User: The target is the UBX domain-containing protein from Glycine subgen. Soja.

Target sequence: MPKPMPMEEKIEYFMQERSNIHITIHMPGGGCVRRIFVKSDNLQVVYGYLRVLGLGEYASESYRLATESRRRCYSIEDRWSTLDELGLGNGGDLYLEKKK

Starting binder: QEESDEEIRQILRIAMRVVQILNPGGDPERVPRSYLRFVRRLFRRSPRAKAALKRALARGDDAALLEILREWRREQ

A model of the two together, with the target as the first chain:
Amino acid sequence: MPKPMPMEEKIEYFMQERSNIHITIHMPGGGCVRRIFVKSDNLQVVYGYLRVLGLGEYASESYRLATESRRRCYSIEDRWSTLDELGLGNGGDLYLEKKK
Amino acid sequence: QEESDEEIRQILRIAMRVVQILNPGGDPERVPRSYLRFVRRLFRRSPRAKAALKRALARGDDAALLEILREWRREQ
């Protein structure tokens, strides 16, 4: 039987899987953080990431995540929807904004 | 024996999330081989830590992932 592909080669292959998406999260005061997510993850993973970075104030009902065009906005109420369901299946830029 | 495809995906996802937490302004696709080897060794040596990491990964709990890895590292 042919020998299975080594782990190192499989990692390079899996890194390129289309389920991996890039999201850049822009802070209100400037600067950004970037993370690779899996598009089947819930939006809660984005809020969890902000909390672990010490940015938990933005993981509250006082803030929203807006796309660049602001055609789509998300809040903590959306946390149980997948990134793909929310239209983020190809990744993109999200801007943290205080709700009025 | 050799890790399954799913285990390799899990090892990669864990290593990627740790890199992304520790280097949030850096290149998220750049995963050091040392991180991959560390998680692989944990998977082989600690079924308990492996199960805990898998649960944290499934629920997207980055804080739990990091704490499990730090605790296991301290015990080595």
């Amino acid at each position: 039987m042919p020998k299975p592909m080594p782990m190192e080669e499989k990692i390079e292959y899996f890194m390129q899987e289309r389920s991996n998406i890039h999201i850049t999260i822009h802070m209100p005061g400037g600067g950004c953080v970037r993370r690779i997510f899996v598009k089947s993850d819930n939006l809660q993973v984005v809020y969890g990431y902000l909390r672990v970075l010490g940015l938990g104030e933005y993981a509250s009902e006082s803030y929203r995540l807006a796309t660049e065009s602001r055609r789509r906005c998300y809040s903590i109420e959306d946390r149980w929807s997948t990134l793909d369901e929310l239209g983020l299946g190809n990744g993109g830029d999200l801007y943290l904004e205080k709700k009025k | 024996q050799e890790e399954s495809d799913e285990e390799i995906r899990q090892i990669l996802r864990i290593a990627m999330r740790v890199v992304q937490i520790l280097n949030p302004g850096g290149d998220p696709e750049r995963v050091p081989r040392s991180y991959l080897r560390f998680v692989r060794r944990l998977f082989r040596r600690s079924p308990r830590a492996k199960a805990a990491l898998k649960r944290a990964l499934a629920r997207g709990d980055d804080a739990a992932l990091l704490e499990i890895l730090r605790e296991w590292r301290r015990e080595q």

Advisor: All structures and binding effects discussed here are inferred by computation, not observed in experiments.

User: What does p.Ile11Gln/p.Pro28Phe do to the binder?

Advisor: It ranks worse than the starting design. Ile11, in the binder's first helix, rests against target Met7, and Pro28, in the following loop, against target Ile36. The variant has no reliable modelled position. A polar group at a greasy contact or a loosened loop could each be responsible.

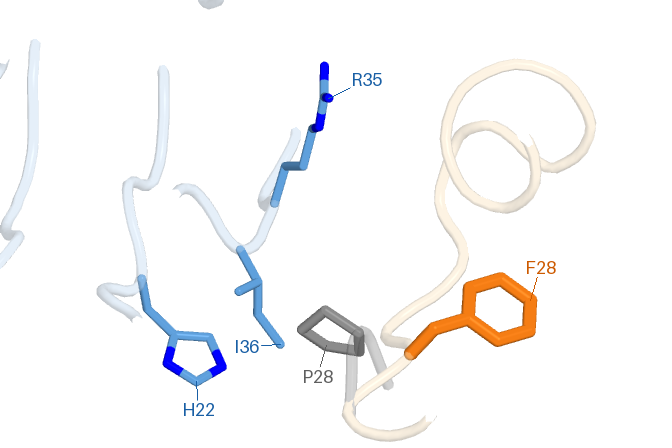
Binder p.Pro28Phe with target His22, Arg35 and Ile36, showing the old side chain in gray, the new in orange and the target in blue. Each close-up shows one of several predicted models, with close polar atoms joined by dashes; only those that persist from model to model count as bonds in the text.

User: And p.Pro24Trp/p.Pro28Arg?

Advisor: Predicted affinity is lower than for the start. The binder's Pro24 sits against target Val33 and Leu53 and forms a backbone hydrogen bond with target Arg34. With both prolines replaced, the model cannot place the binder confidently, perhaps because their rings hold the loop in shape.

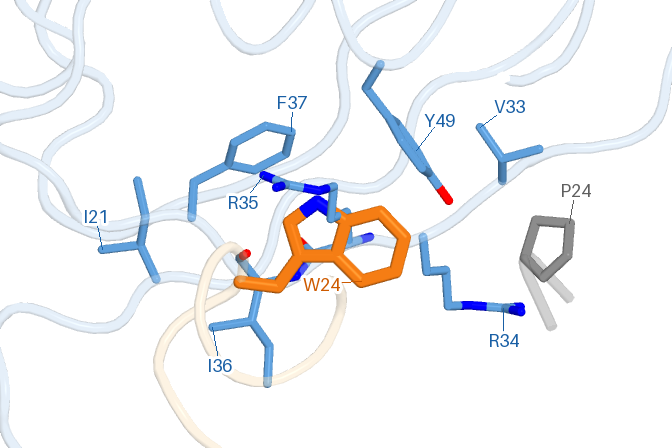
p.Pro24Trp overlaid on the earlier design's pose, with target Val33, Arg34 and Tyr49.

User: How does p.Gly60Tyr fare?

Advisor: It also ranks worse than the start. Gly60, in a later binder loop, only grazes target Val45, and tyrosine leaves the binding arrangement uncertain. The ring may be too large for this spot.

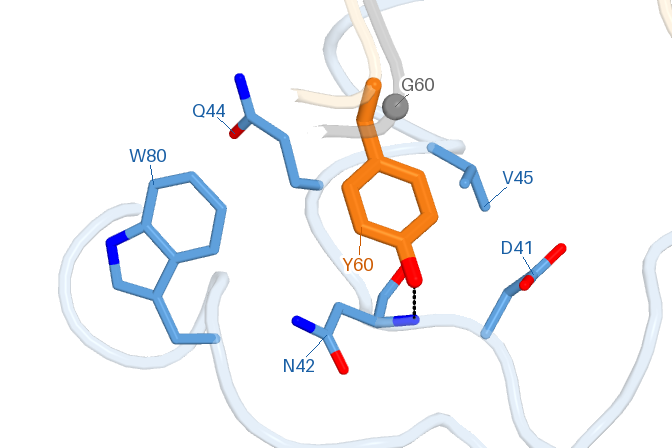
p.Gly60Tyr with target Asp41, Gln44 and Val45.

User: What about p.Ile8Ser?

Advisor: By the model, it is less likely to bind than the start. Ile8, in the binder's first helix, nestles among target Met7, Lys10, Ile11 and Phe14. With serine, no dependable complex emerges, probably because a small polar side chain cannot cover this largely hydrophobic patch.

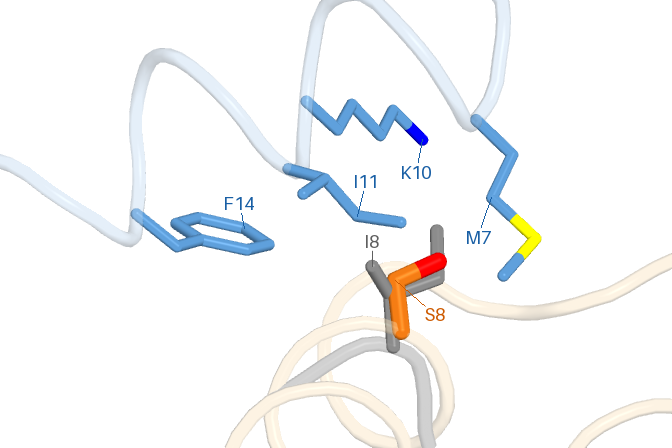
p.Ile8Ser overlaid on the earlier design's pose, with target Met7, Lys10, Ile11 and Phe14.

User: What happens with p.Ile8Val/p.Tyr35Lys?

Advisor: Predicted affinity rises, making this the best design so far. Valine, branched and nonpolar like isoleucine, keeps the same target neighbors, and binder Glu3 gains a hydrogen bond from its backbone to target Lys10. Position 35, in the binder's second helix, has no lasting target contact before or after. Both substitutions carry forward, though their contributions cannot be separated.

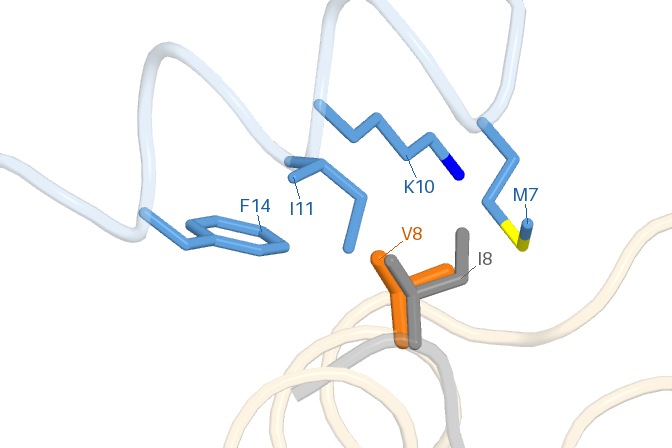
p.Ile8Val with target Met7, Lys10, Ile11 and Phe14.

User: What does adding p.Arg9Lys/p.Glu29Lys do?

Advisor: It ranks far worse than the best design so far. In the binder's first helix, Arg9 lies against target Phe14 and forms a salt bridge with target Glu17. The binder's loop residue Glu29 hydrogen-bonds to target His22 and touches target Ile36. The variant cannot be placed reliably, which could reflect lysine's shorter reach at 9, the charge reversal at 29, or both.

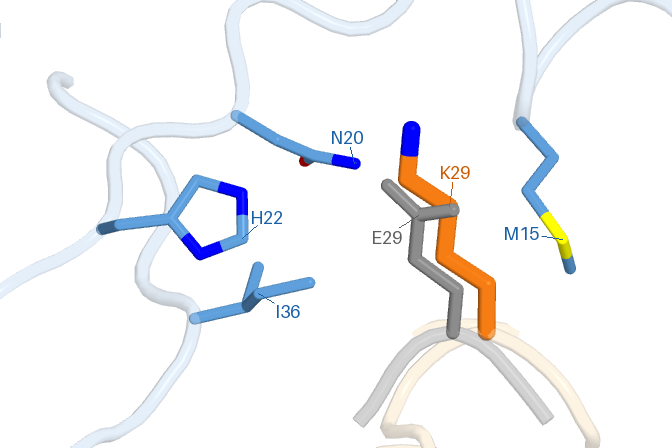
p.Glu29Lys with target Met15, Asn20, His22 and Ile36.

User: And p.Arg17Phe/p.Phe43Tyr?

Advisor: This is expected to be a much stronger binder, and it becomes the best design so far. Arg17, in the binder's first helix, forms a salt bridge with target Asp41 but sits close to the like-charged target Arg35. Phenylalanine still lies against Arg35, plausibly without the repulsion, while binder Arg13 takes over the bridge to Asp41.

Binder Gln20 gains contact with target Tyr49, and the backbone of binder Gly25 bonds to target Arg34, although binder Gln20 and Glu29 each lose an interaction with target Ile36. Position 43, in the binder's second helix, makes no steady target contact either way, but may share the credit.

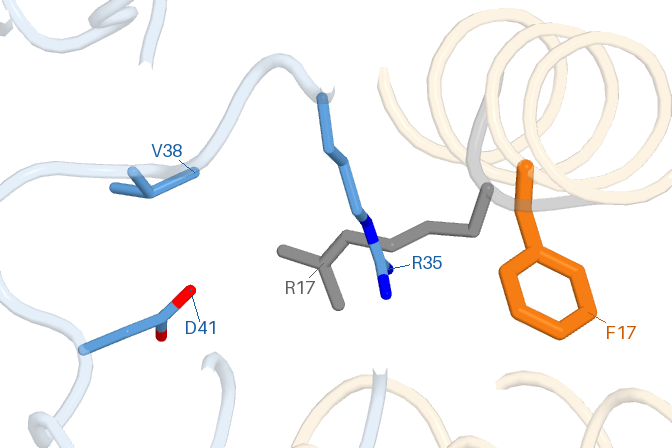
p.Arg17Phe with target Arg35, Val38 and Asp41.

User: How does p.Gly26Glu compare?

Advisor: Predicted affinity falls sharply. Either residue in this binder loop only brushes target Arg34, so no salt bridge forms, and binder Pro28 loses contact with target Arg35. These small shifts hardly explain the drop; the loop may need glycine's backbone freedom.

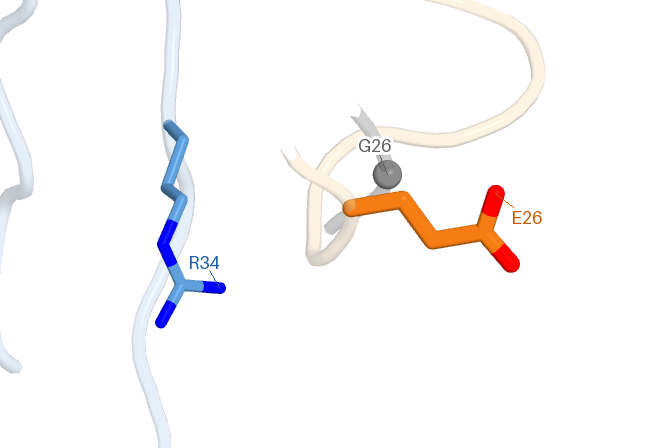
p.Gly26Glu with target Arg34.

User: What about p.Arg9Phe?

Advisor: It ranks far below the best design so far. Phenylalanine still meets target Phe14 but cannot form the salt bridge to target Glu17. Binder Asp5 trades nonpolar contact with target Phe14 for contact with target Lys10, and binder Val8 loses target Ile11. An aromatic ring seems a poor replacement for the charge pair.

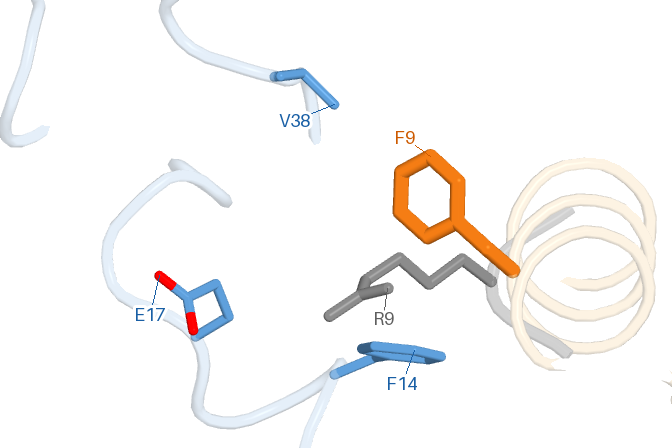
p.Arg9Phe with target Phe14, Glu17 and Val38.

User: And p.Pro24Asp?

Advisor: The model finds it far less likely to bind, and cannot settle on a complex. Proline's contacts with target Val33 and Leu53 are nonpolar, so a carboxylate probably suits them poorly. Losing the rigid ring may also disturb the backbone bond to target Arg34.

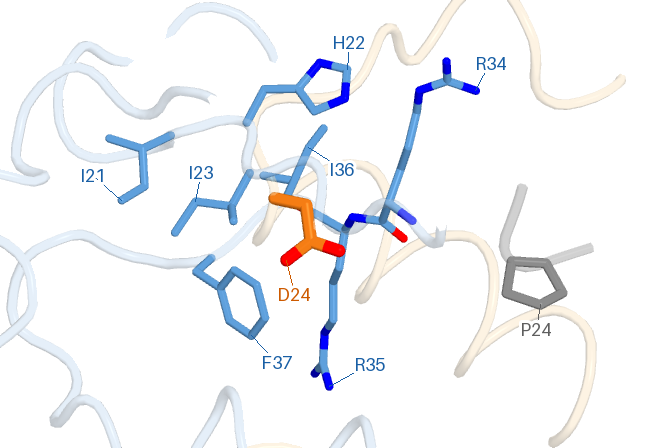
p.Pro24Asp overlaid on the earlier design's pose, with target His22, Arg34, Arg35 and Ile36.

User: What comes of p.Phe17Arg/p.Val19Tyr?

Advisor: Predicted affinity is much lower, and the binder's placement is uncertain. Arginine replaces the ring beside target Arg35, possibly restoring repulsion. Yet earlier designs form a modelled complex with Arg17, so enlarging binder Val19, which has no steady target contact, may also matter by disturbing the fold around the first helix.

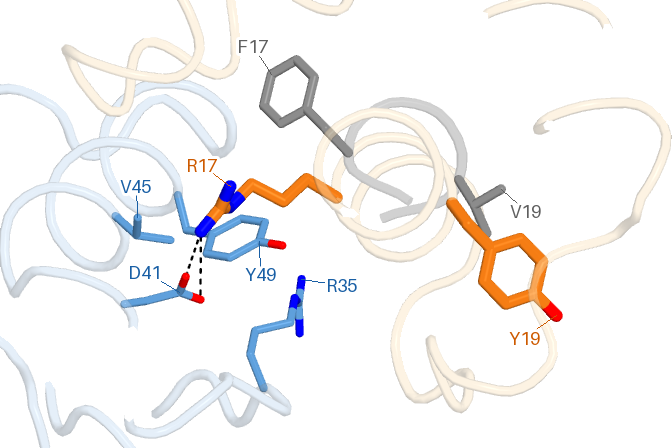
p.Phe17Arg/p.Val19Tyr with target Arg35, Asp41, Val45 and Tyr49.

User: How about p.Asp5Glu/p.Phe17Tyr?

Advisor: It ranks far worse than the best design so far. Tyrosine keeps the contact with target Arg35, adds target Phe37, Asp41 and Val45, and hydrogen-bonds to Asp41 and the backbone of target Val38. Binder Gln20 shifts from target Tyr49 toward target Ile36.

Near the start of the binder's first helix, Glu5 still touches target Phe14 but lacks aspartate's salt bridge to target Lys10, and binder Val8 and Leu12 both lose target Ile11. These losses may outweigh the gains, though either substitution could cause them.

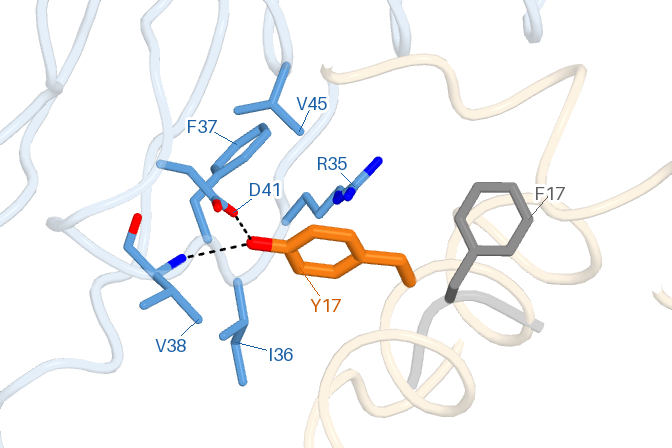
p.Phe17Tyr with target Arg35, Phe37, Val38, Asp41 and Val45.

User: What does p.Gln20Val/p.Pro24Phe do?

Advisor: The variant is expected to be a far weaker binder. Gln20, late in the binder's first helix, hydrogen-bonds to target Arg35 and, through its backbone, to target Tyr49, while lying against both. Valine has no side-chain amide for such bonding, and phenylalanine removes the loop proline beside target Val33 and Leu53. No trustworthy complex results, and the two effects cannot be told apart.

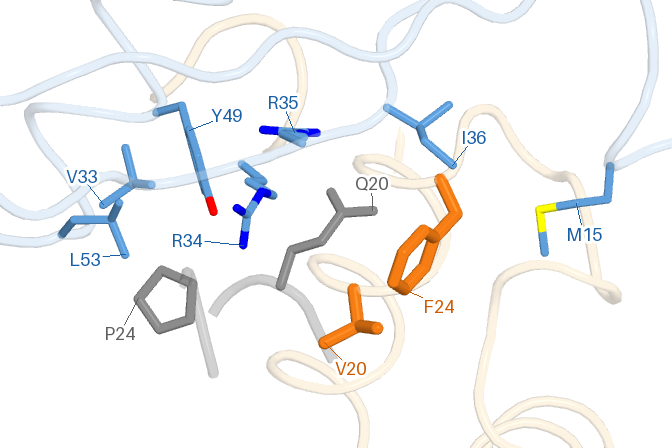
p.Gln20Val/p.Pro24Phe overlaid on the earlier design's pose, with target Val33, Arg35, Tyr49 and Leu53.

User: And p.Leu12Ser/p.Leu66Gln?

Advisor: Predicted affinity falls steeply. Leu12, in the binder's first helix, fits against target Ile11, Phe14 and Met15, while Leu66, in its fourth, just skims target Val52. With both made polar, the model finds no clear binding position. Lost hydrophobic contact is a likely cause, though a less stable binder fold could contribute.

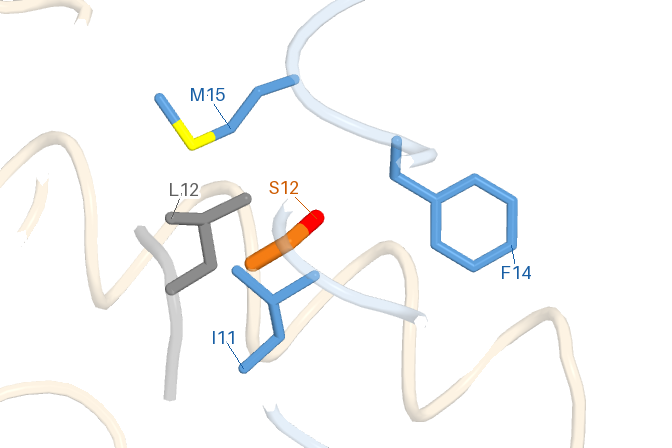
p.Leu12Ser with target Ile11, Phe14 and Met15.

User: What happens with p.Gly60Ala?

Advisor: It ranks better and becomes the best design so far. Glycine lightly touches target Gln44 and Val45, and alanine just as lightly touches target Asp41 and Val45. Binder Arg13 exchanges its salt bridge with Asp41 for hydrogen bonds to target Asn20 and the backbone of target Ile36. A methyl group may fit where tyrosine's ring does not, and the gain may come indirectly through Arg13.

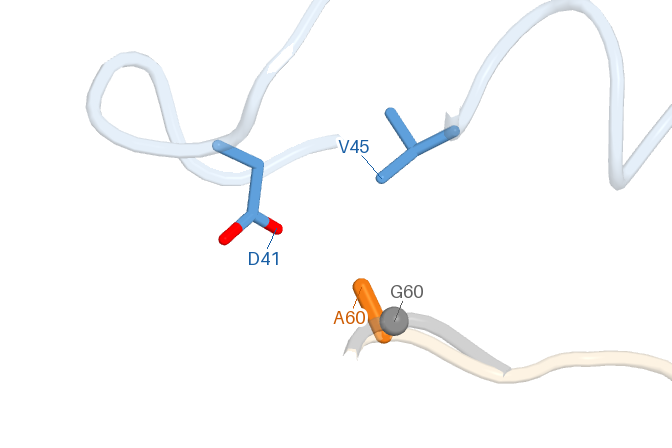
p.Gly60Ala with target Asp41 and Val45.

User: And p.Arg13Lys?

Advisor: Predicted affinity is lower than for the best design so far. In the binder's first helix, Arg13 bonds to target Asn20 and Ile36 and rests on target Val38, whereas lysine only grazes Val38. Binder Gln20 gains a bond to the Ile36 backbone but loses its bond to target Arg35 and its side-chain contact with target Tyr49. New contacts from binder Ile21 to Tyr49 and binder Glu29 to target His22 do not compensate, and binder Pro28 loses His22. Arginine's forked, hydrogen-bonding tip seems to matter beyond its charge.

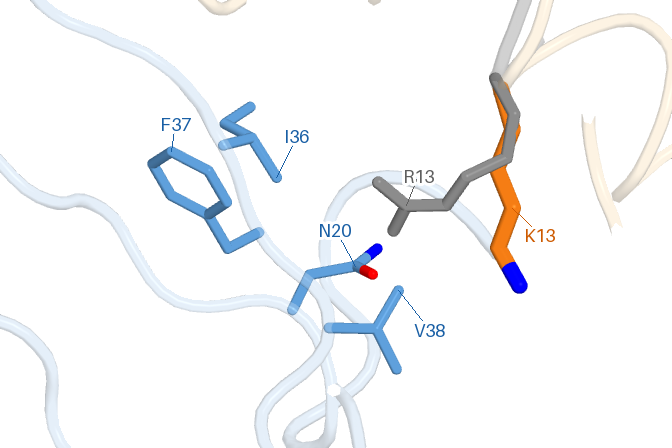
p.Arg13Lys with target Asn20, Ile36, Phe37 and Val38.

User: Which design is best overall?

Advisor: The one carrying p.Ile8Val/p.Arg17Phe/p.Tyr35Lys/p.Phe43Tyr/p.Gly60Ala. It ranks far better than the start, and its interface is predicted with confidence.

Final binder: QEESDEEVRQILRIAMFVVQILNPGGDPERVPRSKLRFVRRLYRRSPRAKAALKRALARADDAALLEILREWRREQ

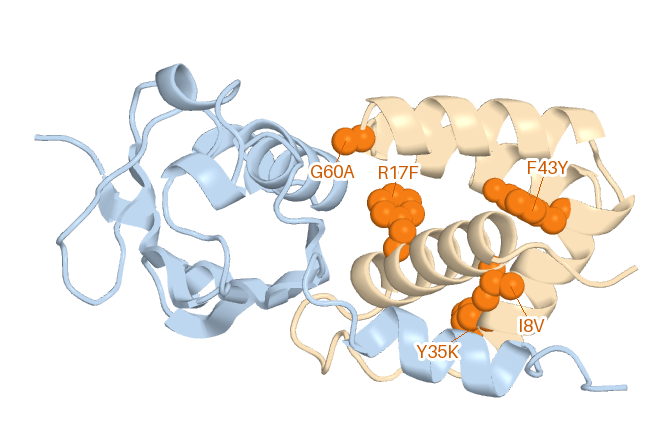
The whole final complex, with the target pale blue, the binder pale orange and side chains that differ from the start as orange spheres.

User: What does this target want from a binder?

Advisor: The predictions favor an interface carried by the binder's first helix and the loop after it. Nonpolar side chains at binder positions 8, 11 and 12 cover target Met7, Ile11, Phe14 and Met15. Beside them, binder Asp5 and Arg9 pair with target Lys10 and Glu17, and binder Arg13 reaches target Asn20 and the Ile36 backbone. Around target Arg35, the favored arrangement has binder Phe17, a hydrogen-bonding Gln20 and a salt bridge from Asp62. The loop does best retaining Pro24, Gly26 and Pro28, and binder position 60 suits a small residue, preferably alanine.

The predictions argue against polar residues on the hydrophobic patch, replacing Arg9 or Arg13, charge at 24 or 26, bulk at 60, and probably positive charge at 17. The evidence is firmest for binder positions 8, 9, 13, 24, 26 and 60, where substitutions are tested alone; the rest depends on paired substitutions or modelled contacts.